Reading an antibody interface with L-rhamnose mutarotase

The starting design was an antibody Fv set against L-rhamnose mutarotase from Bacteroidota. All structures and outcomes here are model predictions, and experiments might show different effects on binding.

Target: MKRFCLTLDLKNDPELIKTYEHYHSRQAIWPEVIEGIKACGIYSMDIYRADTRLAMILEAQDDFELDAGFAKMSELPRQKEWAALMNRFQQKPPFAKPGEHWVPMQQIFELYGE

Starting design: VH: QVQLVQSGAEVKKPGSSVKVSCKASGGNFRRSVISWVRQAPGQGLEWMGWILVKYGKTNYAQKFQGRVIITADESSNTAYMELNSLKSEDTAVYYCAKGMTLRSKYVTTTSPGIFDIWGQGTMVTVSS VL: DIVLTQTPLSLPVSLGDQASISCRSSQSLVASNGDNLLHWYLQKPGQSPKLLIYKASNRASGVPDRFSGSGSGTDFTLKISRVEAEDLGVYFCSQYIPGKPLTFGAGTKLELK

Co-folded model of the target and the binder:
Amino acid sequence: MKRFCLTLDLKNDPELIKTYEHYHSRQAIWPEVIEGIKACGIYSMDIYRADTRLAMILEAQDDFELDAGFAKMSELPRQKEWAALMNRFQQKPPFAKPGEHWVPMQQIFELYGE
Amino acid sequence: QVQLVQSGAEVKKPGSSVKVSCKASGGNFRRSVISWVRQAPGQGLEWMGWILVKYGKTNYAQKFQGRVIITADESSNTAYMELNSLKSEDTAVYYCAKGMTLRSKYVTTTSPGIFDIWGQGTMVTVSS
Amino acid sequence: DIVLTQTPLSLPVSLGDQASISCRSSQSLVASNGDNLLHWYLQKPGQSPKLLIYKASNRASGVPDRFSGSGSGTDFTLKISRVEAEDLGVYFCSQYIPGKPLTFGAGTKLELK
Repeated sequence: MKRFCLTLDLKNDPELIKTYEHYHSRQAIWPEVIEGIKACGIYSMDIYRADTRLAMILEAQDDFELDAGFAKMSELPRQKEWAALMNRFQQKPPFAKPGEHWVPMQQIFELYGE
Repeated sequence: QVQLVQSGAEVKKPGSSVKVSCKASGGNFRRSVISWVRQAPGQGLEWMGWILVKYGKTNYAQKFQGRVIITADESSNTAYMELNSLKSEDTAVYYCAKGMTLRSKYVTTTSPGIFDIWGQGTMVTVSS
Repeated sequence: DIVLTQTPLSLPVSLGDQASISCRSSQSLVASNGDNLLHWYLQKPGQSPKLLIYKASNRASGVPDRFSGSGSGTDFTLKISRVEAEDLGVYFCSQYIPGKPLTFGAGTKLELK
């Protein structure tokens, strides 16, 4: 099992933030988004928000790679449409490199690490 | 420090079942992968299967598919291996082992294929 | 299944000798990220196996530097530069390619002449 932490920003507009959170609710999330995540070998995807900053904790199967896995997901039903919808709300963090969207984060501490 | 402590030795009759426990301490059991490996007397090591504790997801060696059930109970930090329809050739020491956690810059991997912590083993004898 | 073939099956040594153990795989053990997914364990008499080397060449915590692993693809070697009495036992190689069954080599018994 692989674990990643990723970060992204939202546009600083309270109504856009509220709408973004609505689309991630159980009643509004597209079934194809859920199915696409599972089909790529992702076991868990949790997204947290503080103000305009998002954090995603992602856990996946042993052979999952971020770039290849998300590229595979983008070819599944309705994923490009979902990405276009999400682009209305999301923006790159100021430290994102060219071509980055969700930025991978380095783990700096683990309580039970060896 | 992570430790795995297994249940005691068992003597079983052919056709019966055995359930071996493996209690973990000193680590993050929920985020662990636990494998089961057996060793018949004077023989090599044979992988039986693993469990991703958090998700209850299992992977069994084909030889044991349909006879082995691997489970985990997070409330007691204990994994279990149940082997059904026992035969004399199932006489072995049964080990549980924890997958090693490897950290790179952007990914933490808990490998089901690298066993950095092993239980003490449980002898299961199947005889008439 | 990926077959791991260890040679020799028995290796008699004197203390202080250099020892070398081979593990050959029926298929390449190179992961997509370039890692060689071959691991080594020592089982001392009456004990559980203990991890020595992971991903071909990385020593596990607490393993003395007289142990070294090398090789890539299908051919792997474990070396002990100066055998000590505590090194006696059976050495196993293992592999796990995701999506394929985990397998072990048959073992190499390191024993005194």

Residues are numbered sequentially along each chain. Heavy-chain CDR-H3 residues 105 to 110 lay along the target's M1 to F4 and P104 to Q107, with backbone hydrogen bonds to M1 and R3. CDR-H2 covered target Y43, S44 and E59, while heavy-chain R31 sat near the like-charged target R3. Each candidate was compared with its parent, the best design up to that point.

The first candidate combined heavy-chain L52->I and K105->P with light-chain Y96->H. The old residues had packed on target Y43, packed on Q106 and grazed D62, respectively. Predicted binding was lower. I52 and P105 kept their packing, P105 added a backbone hydrogen bond to target Q107, and H96 made no steady contact. These contacts do not readily explain the loss.

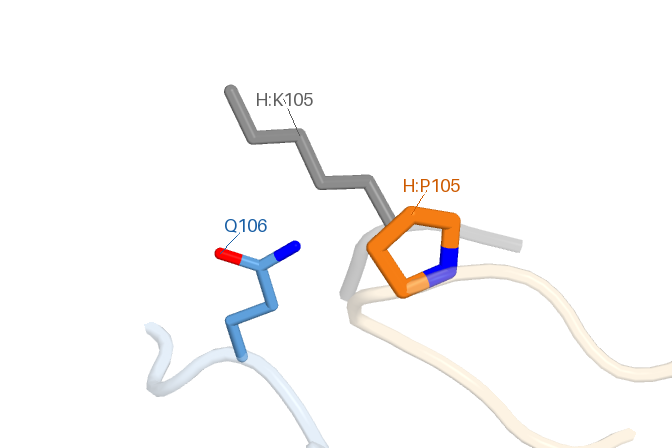
Heavy-chain K105->P beside target Q106, with the old side chain gray, the new one orange and target residues blue. Dashes in these pictures mark polar contacts in a single prediction; some don't hold up in repeat predictions, and the text doesn't count them.

The second candidate carried heavy-chain L52->S and Y106->W with light-chain Y96->G. L52 had rested on target Y43, Y106 on P104 and M105, and Y96 lightly on D62. The predicted effect was strongly negative. The complex could not be placed reliably, so there were no new contacts to read. Shrinking two side chains while enlarging another may have spoiled the fit.

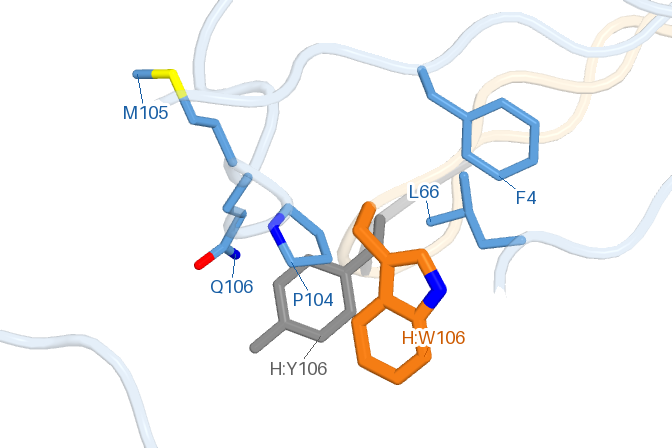
Heavy-chain Y106->W with target F4, L66, P104, M105 and Q106.

Next came heavy-chain R103->N, Y106->I and P112->W, all in CDR-H3. R103 had formed a salt bridge with target E110, Y106 had covered P104 and M105, and P112 had packed on D62. This binder was expected to bind far more loosely. Its position on the target was again uncertain. The lost charge, lost ring and added bulk could each have contributed.

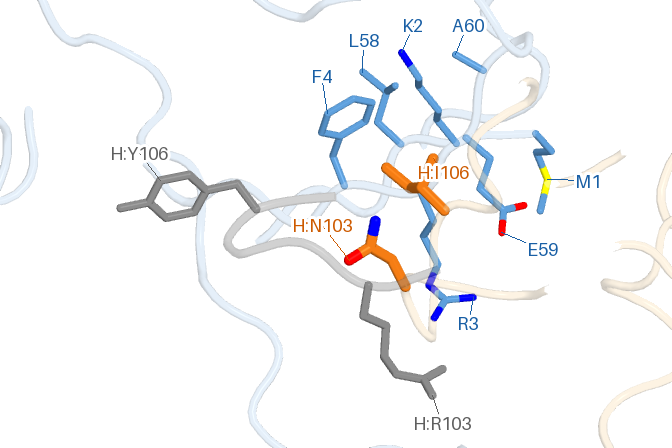
Heavy-chain R103->N and Y106->I overlaid on the parent's pose, with target M1 to F4 and L58 to A60.

The fourth candidate joined heavy-chain R103->Q and T108->L to light-chain P98->N. R103 had paired with target E110, T108 had hydrogen-bonded to Q107 and the R3 backbone, and P98 had packed on D62. Computationally, it compared unfavorably with the parent. Q103 and N98 hydrogen-bonded to target Q107 and D63, respectively, while L108 held R3 but, lacking a hydroxyl, lost Q107. The new neutral bonds probably could not make up for this and the missing salt bridge.

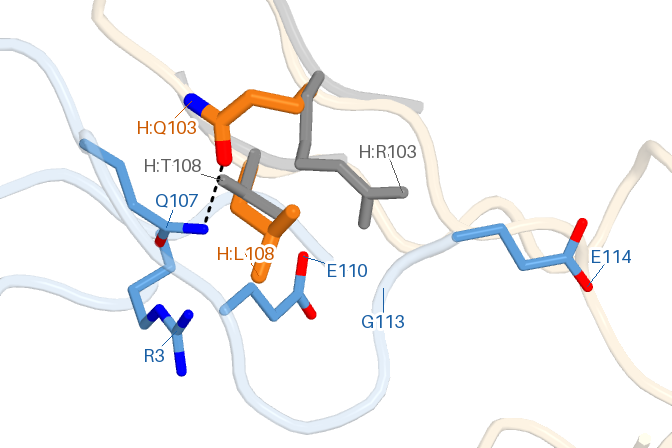
Heavy-chain T108->L and R103->Q with target R3, Q107, E110, G113 and E114.

The fifth candidate made heavy-chain G26->L and D116->G, at positions without steady target contact, and light-chain P98->Y, where the CDR-L3 proline had met target D62. Modelled affinity rose, and this became the parent. Y98 spread across target Q61, D62 and D63 and hydrogen-bonded to Q61. That broader cover is the likeliest reason, although the heavy-chain swaps, still out of contact, may have helped indirectly.

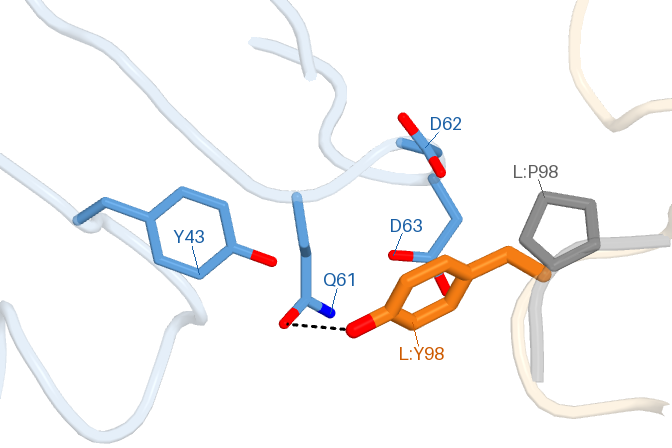
Light-chain P98->Y with target Y43, Q61, D62 and D63.

The sixth candidate paired heavy-chain G27->R and Y55->F. G27 had brushed target Y112, while Y55 had packed on M1, Y43 and S44 and hydrogen-bonded to S44 and E59. The pair was predicted to preserve affinity, and the parent stayed. F55 kept the packing without the hydrogen bonds, R27 leaned on target Y112, and heavy-chain T101 reached E114. Either the hydroxyl mattered little or the gains offset its loss.

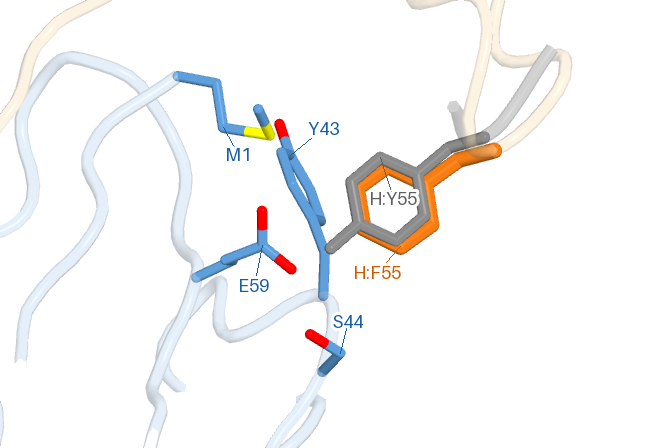
Heavy-chain Y55->F with target M1, Y43, S44 and E59.

The seventh candidate carried heavy-chain L102->I and T109->F in CDR-H3. L102 had no steady partner, and T109 had packed on target K2. Predicted binding was higher, and both swaps passed into the new parent. F109 touched target M1, K2 and D62, while I102 stayed clear and heavy-chain K105 lost Q106. The ring probably helped by covering more surface, since even a lysine offers a nonpolar stalk to pack against.

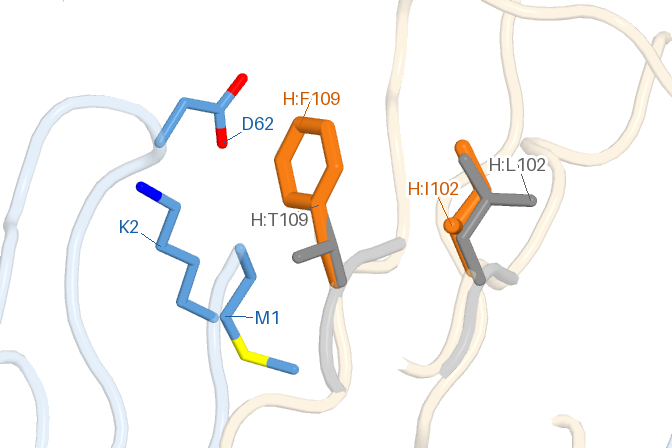
Heavy-chain T109->F and L102->I with target M1, K2 and D62.

Heavy-chain Y106->H and F109->G followed, replacing the rings on target P104 and M105 and on M1, K2 and D62. The computed effect was strongly negative. H106 retained only P104, G109 scarcely reached M1 and K2, and heavy-chain T101 lost a backbone hydrogen bond to target E114. Stripping nonpolar packing from both positions plausibly loosened the loop.

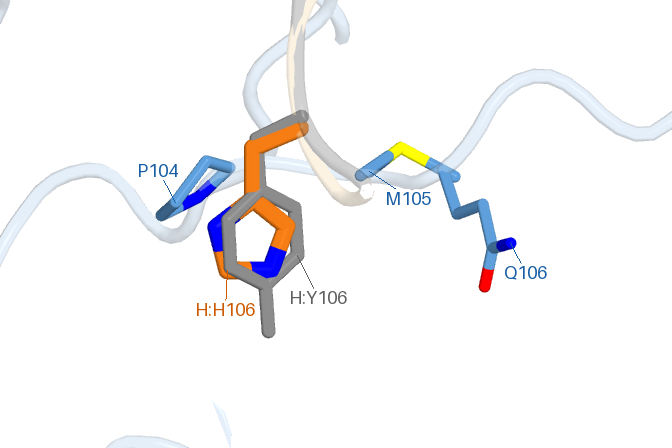
Heavy-chain Y106->H with target P104, M105 and Q106.

The ninth candidate made heavy-chain V33->S, which lay in CDR-H1 without steady target contact, and P112->T, where proline had packed on target D62. It was predicted to bind more tightly, and it became the parent. S33 made no steady contact, but T112 kept the packing and hydrogen-bonded to D62 through both backbone and side chain. Proline has neither an amide hydrogen nor a hydroxyl to offer an aspartate, which may explain the gain. Light-chain N33 also gained a hydrogen bond to target E65, while light-chain Y98 lost its bond to Q61 and heavy-chain F109 left M1. Heavy-chain K105 regained target Q106.

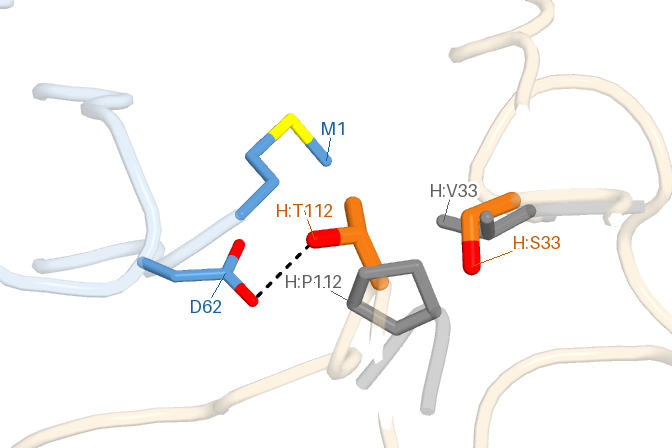
Heavy-chain P112->T and V33->S with target M1 and D62.

The tenth candidate combined heavy-chain L52->Y, K54->R and T112->N. L52 had packed on target Y43, K54 had formed a salt bridge with E59, and T112 had engaged D62. In the model it bound less well than the parent. Y52 added hydrogen bonds to target D62 and the M1 backbone, R54 kept the salt bridge, and N112 kept its hydrogen bonds but lost its packing. That packing may have mattered, but the contacts give no clear explanation.

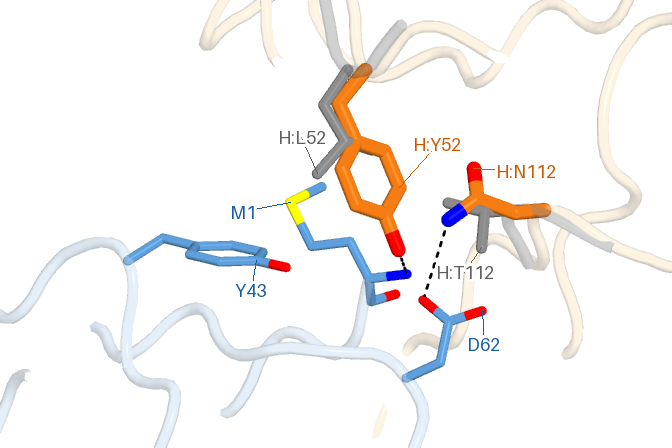
Heavy-chain T112->N and L52->Y with target M1, Y43 and D62.

The eleventh candidate brought together heavy-chain R103->S and G113->F and light-chain N33->D. R103 had paired with target E110, G113 had skimmed D62, and N33 had hydrogen-bonded to E65. Predicted affinity fell sharply. S103 had no steady partner, F113 gained nothing from its bulk, and D33 placed a negative charge beside E65. Heavy-chain T101 also lost a hydrogen bond to target E114. Trading attraction for repulsion on this acidic surface was a likely cause.

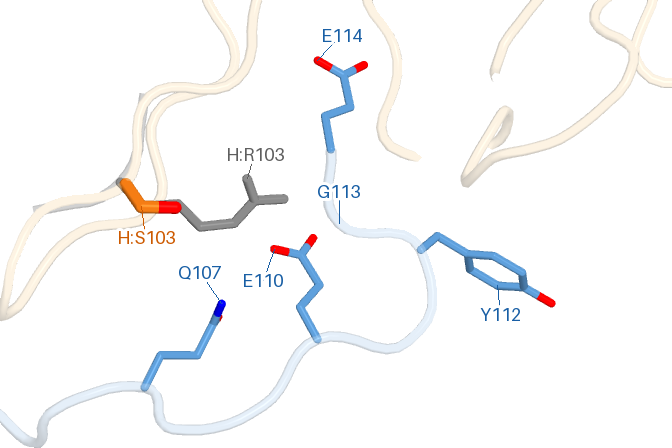
Heavy-chain R103->S with target Q107, E110, Y112, G113 and E114.

The twelfth candidate carried heavy-chain Y55->F, F109->Y and G113->A. Y55 had hydrogen-bonded to target E59, F109 had packed on K2 and D62, and G113 had just reached D62. These swaps were predicted to reduce affinity greatly. F55 lost its hydrogen bond, Y109 gained one to D62, and A113 made no steady contact. Such small changes hardly explain the drop. Since Y55->F had been tolerated in another setting and both replacements of G113 accompanied large losses, the loop may need glycine's backbone freedom there.

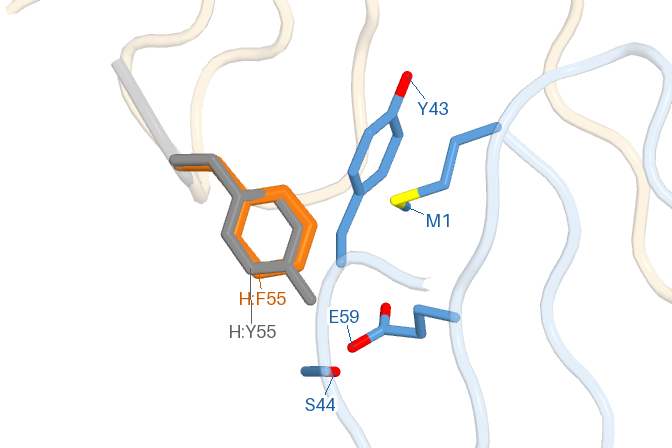
Heavy-chain Y55->F with target M1, Y43, S44 and E59.

Heavy-chain K105->M and Y106->W then came with light-chain Y98->K. K105 had packed on target Q106, Y106 on P104 and M105, and Y98 on Q61 to D63, with a hydrogen bond to Y43. Computed binding was much lower. M105 of the heavy chain kept its contact, W106 added target Q106, and light-chain K98 retained only D63, through packing and a salt bridge. An exposed charge pair was perhaps a poor substitute for a broad ring, though tryptophan may also have fitted badly.

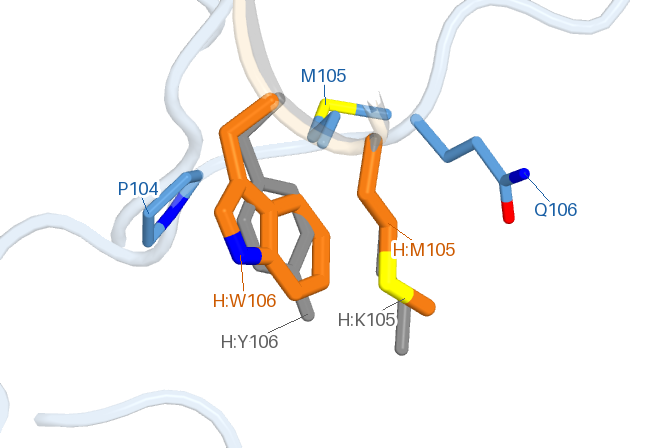
Heavy-chain Y106->W and K105->M with target P104, M105 and Q106.

The fourteenth candidate made heavy-chain L26->G, K105->P and T112->P. L26 had no steady partner, K105 had lain on target Q106, and T112 had hydrogen-bonded to D62. The modelled effect was negative. P105 again bonded to the target Q107 backbone, but P112 only grazed M1 and D62, and light-chain N33 lost its bond to E65. This supports a role for hydrogen bonding at heavy-chain 112 without isolating it.

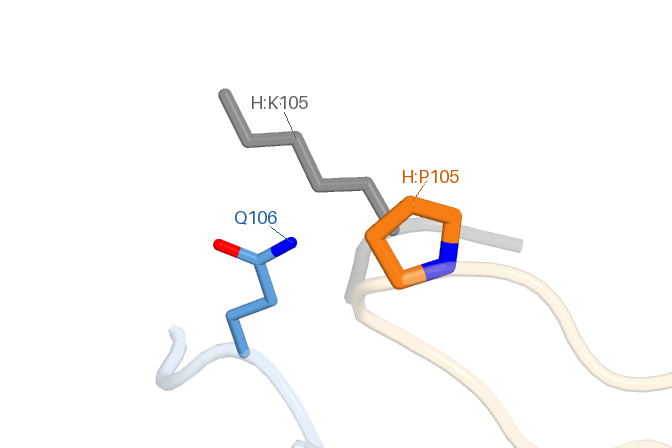
Heavy-chain K105->P with target Q106.

The fifteenth candidate paired heavy-chain T101->S with light-chain Y98->F. T101 had packed on and hydrogen-bonded to target E114, while Y98 had covered Q61 to D63 and hydrogen-bonded to Y43. It was expected to bind about as before, so the parent was kept. Both new residues preserved the packing and lost the hydrogen bonds, suggesting that the ring mattered more than the hydroxyl at light-chain 98.

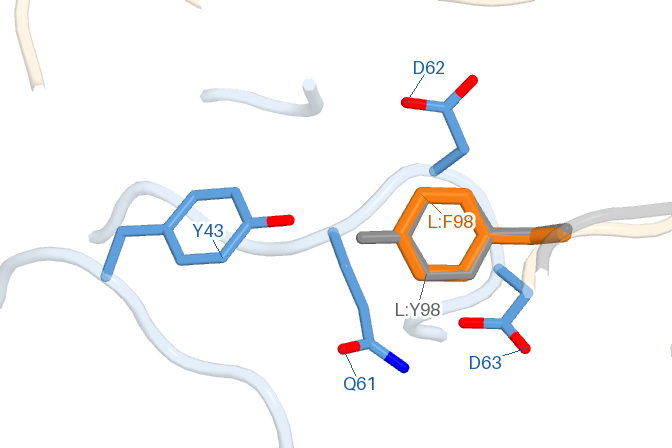
Light-chain Y98->F with target Y43, Q61, D62 and D63.

The sixteenth candidate carried heavy-chain G27->N and Y106->L. G27 had brushed target Y112, and Y106 had packed on P104 and M105. Computationally, it compared unfavorably with the parent. N27 packed on Y112, while L106 held P104 but lost M105. Leucine probably covered this nonpolar patch less well. Tryptophan had reached both residues yet also featured in losing candidates, so shape may matter as well as size.

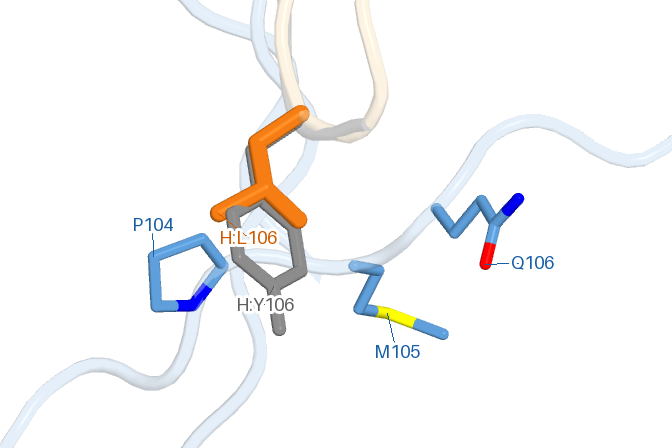
Heavy-chain Y106->L with target P104, M105 and Q106.

The best design overall was the ninth candidate, predicted to bind far better than the start and with a confidently modelled interface. It carried heavy-chain G26->L, V33->S, L102->I, T109->F, P112->T and D116->G, plus light-chain P98->Y.

Final design: VH: QVQLVQSGAEVKKPGSSVKVSCKASLGNFRRSSISWVRQAPGQGLEWMGWILVKYGKTNYAQKFQGRVIITADESSNTAYMELNSLKSEDTAVYYCAKGMTIRSKYVTFTSTGIFGIWGQGTMVTVSS VL: DIVLTQTPLSLPVSLGDQASISCRSSQSLVASNGDNLLHWYLQKPGQSPKLLIYKASNRASGVPDRFSGSGSGTDFTLKISRVEAEDLGVYFCSQYIYGKPLTFGAGTKLELK

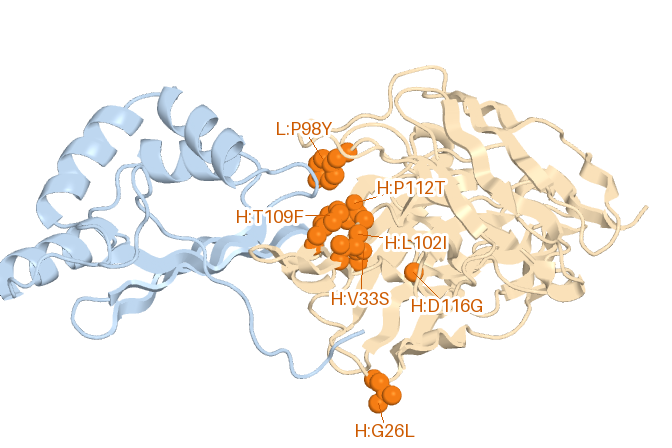
The whole final complex, with the target pale blue, the binder pale orange and side chains that differ from the start as orange spheres.

The predictions favor a CDR-H3 held to target M1 and R3 by backbone hydrogen bonds, with well-fitted rings around it: heavy-chain Y106 on target P104 and M105, heavy-chain F109 on K2 and D62, and tyrosine or phenylalanine at light-chain 98 over Q61 to D63. Around target Y43 they favor keeping heavy-chain L52 and a ring at 55. The target's acidic residues appear to want positive charges or hydrogen-bond donors: heavy-chain R103 for E110, K54 for E59, K98 for E114 and T112 for D62, and light-chain N33 for E65.

The same predictions argue against removing the charge at heavy-chain 103, replacing Y106 or G113, shrinking the rings, putting proline at heavy-chain 105 or 112, or placing an acid beside target E65. Because the swaps always came in groups, each of these preferences remains an inference.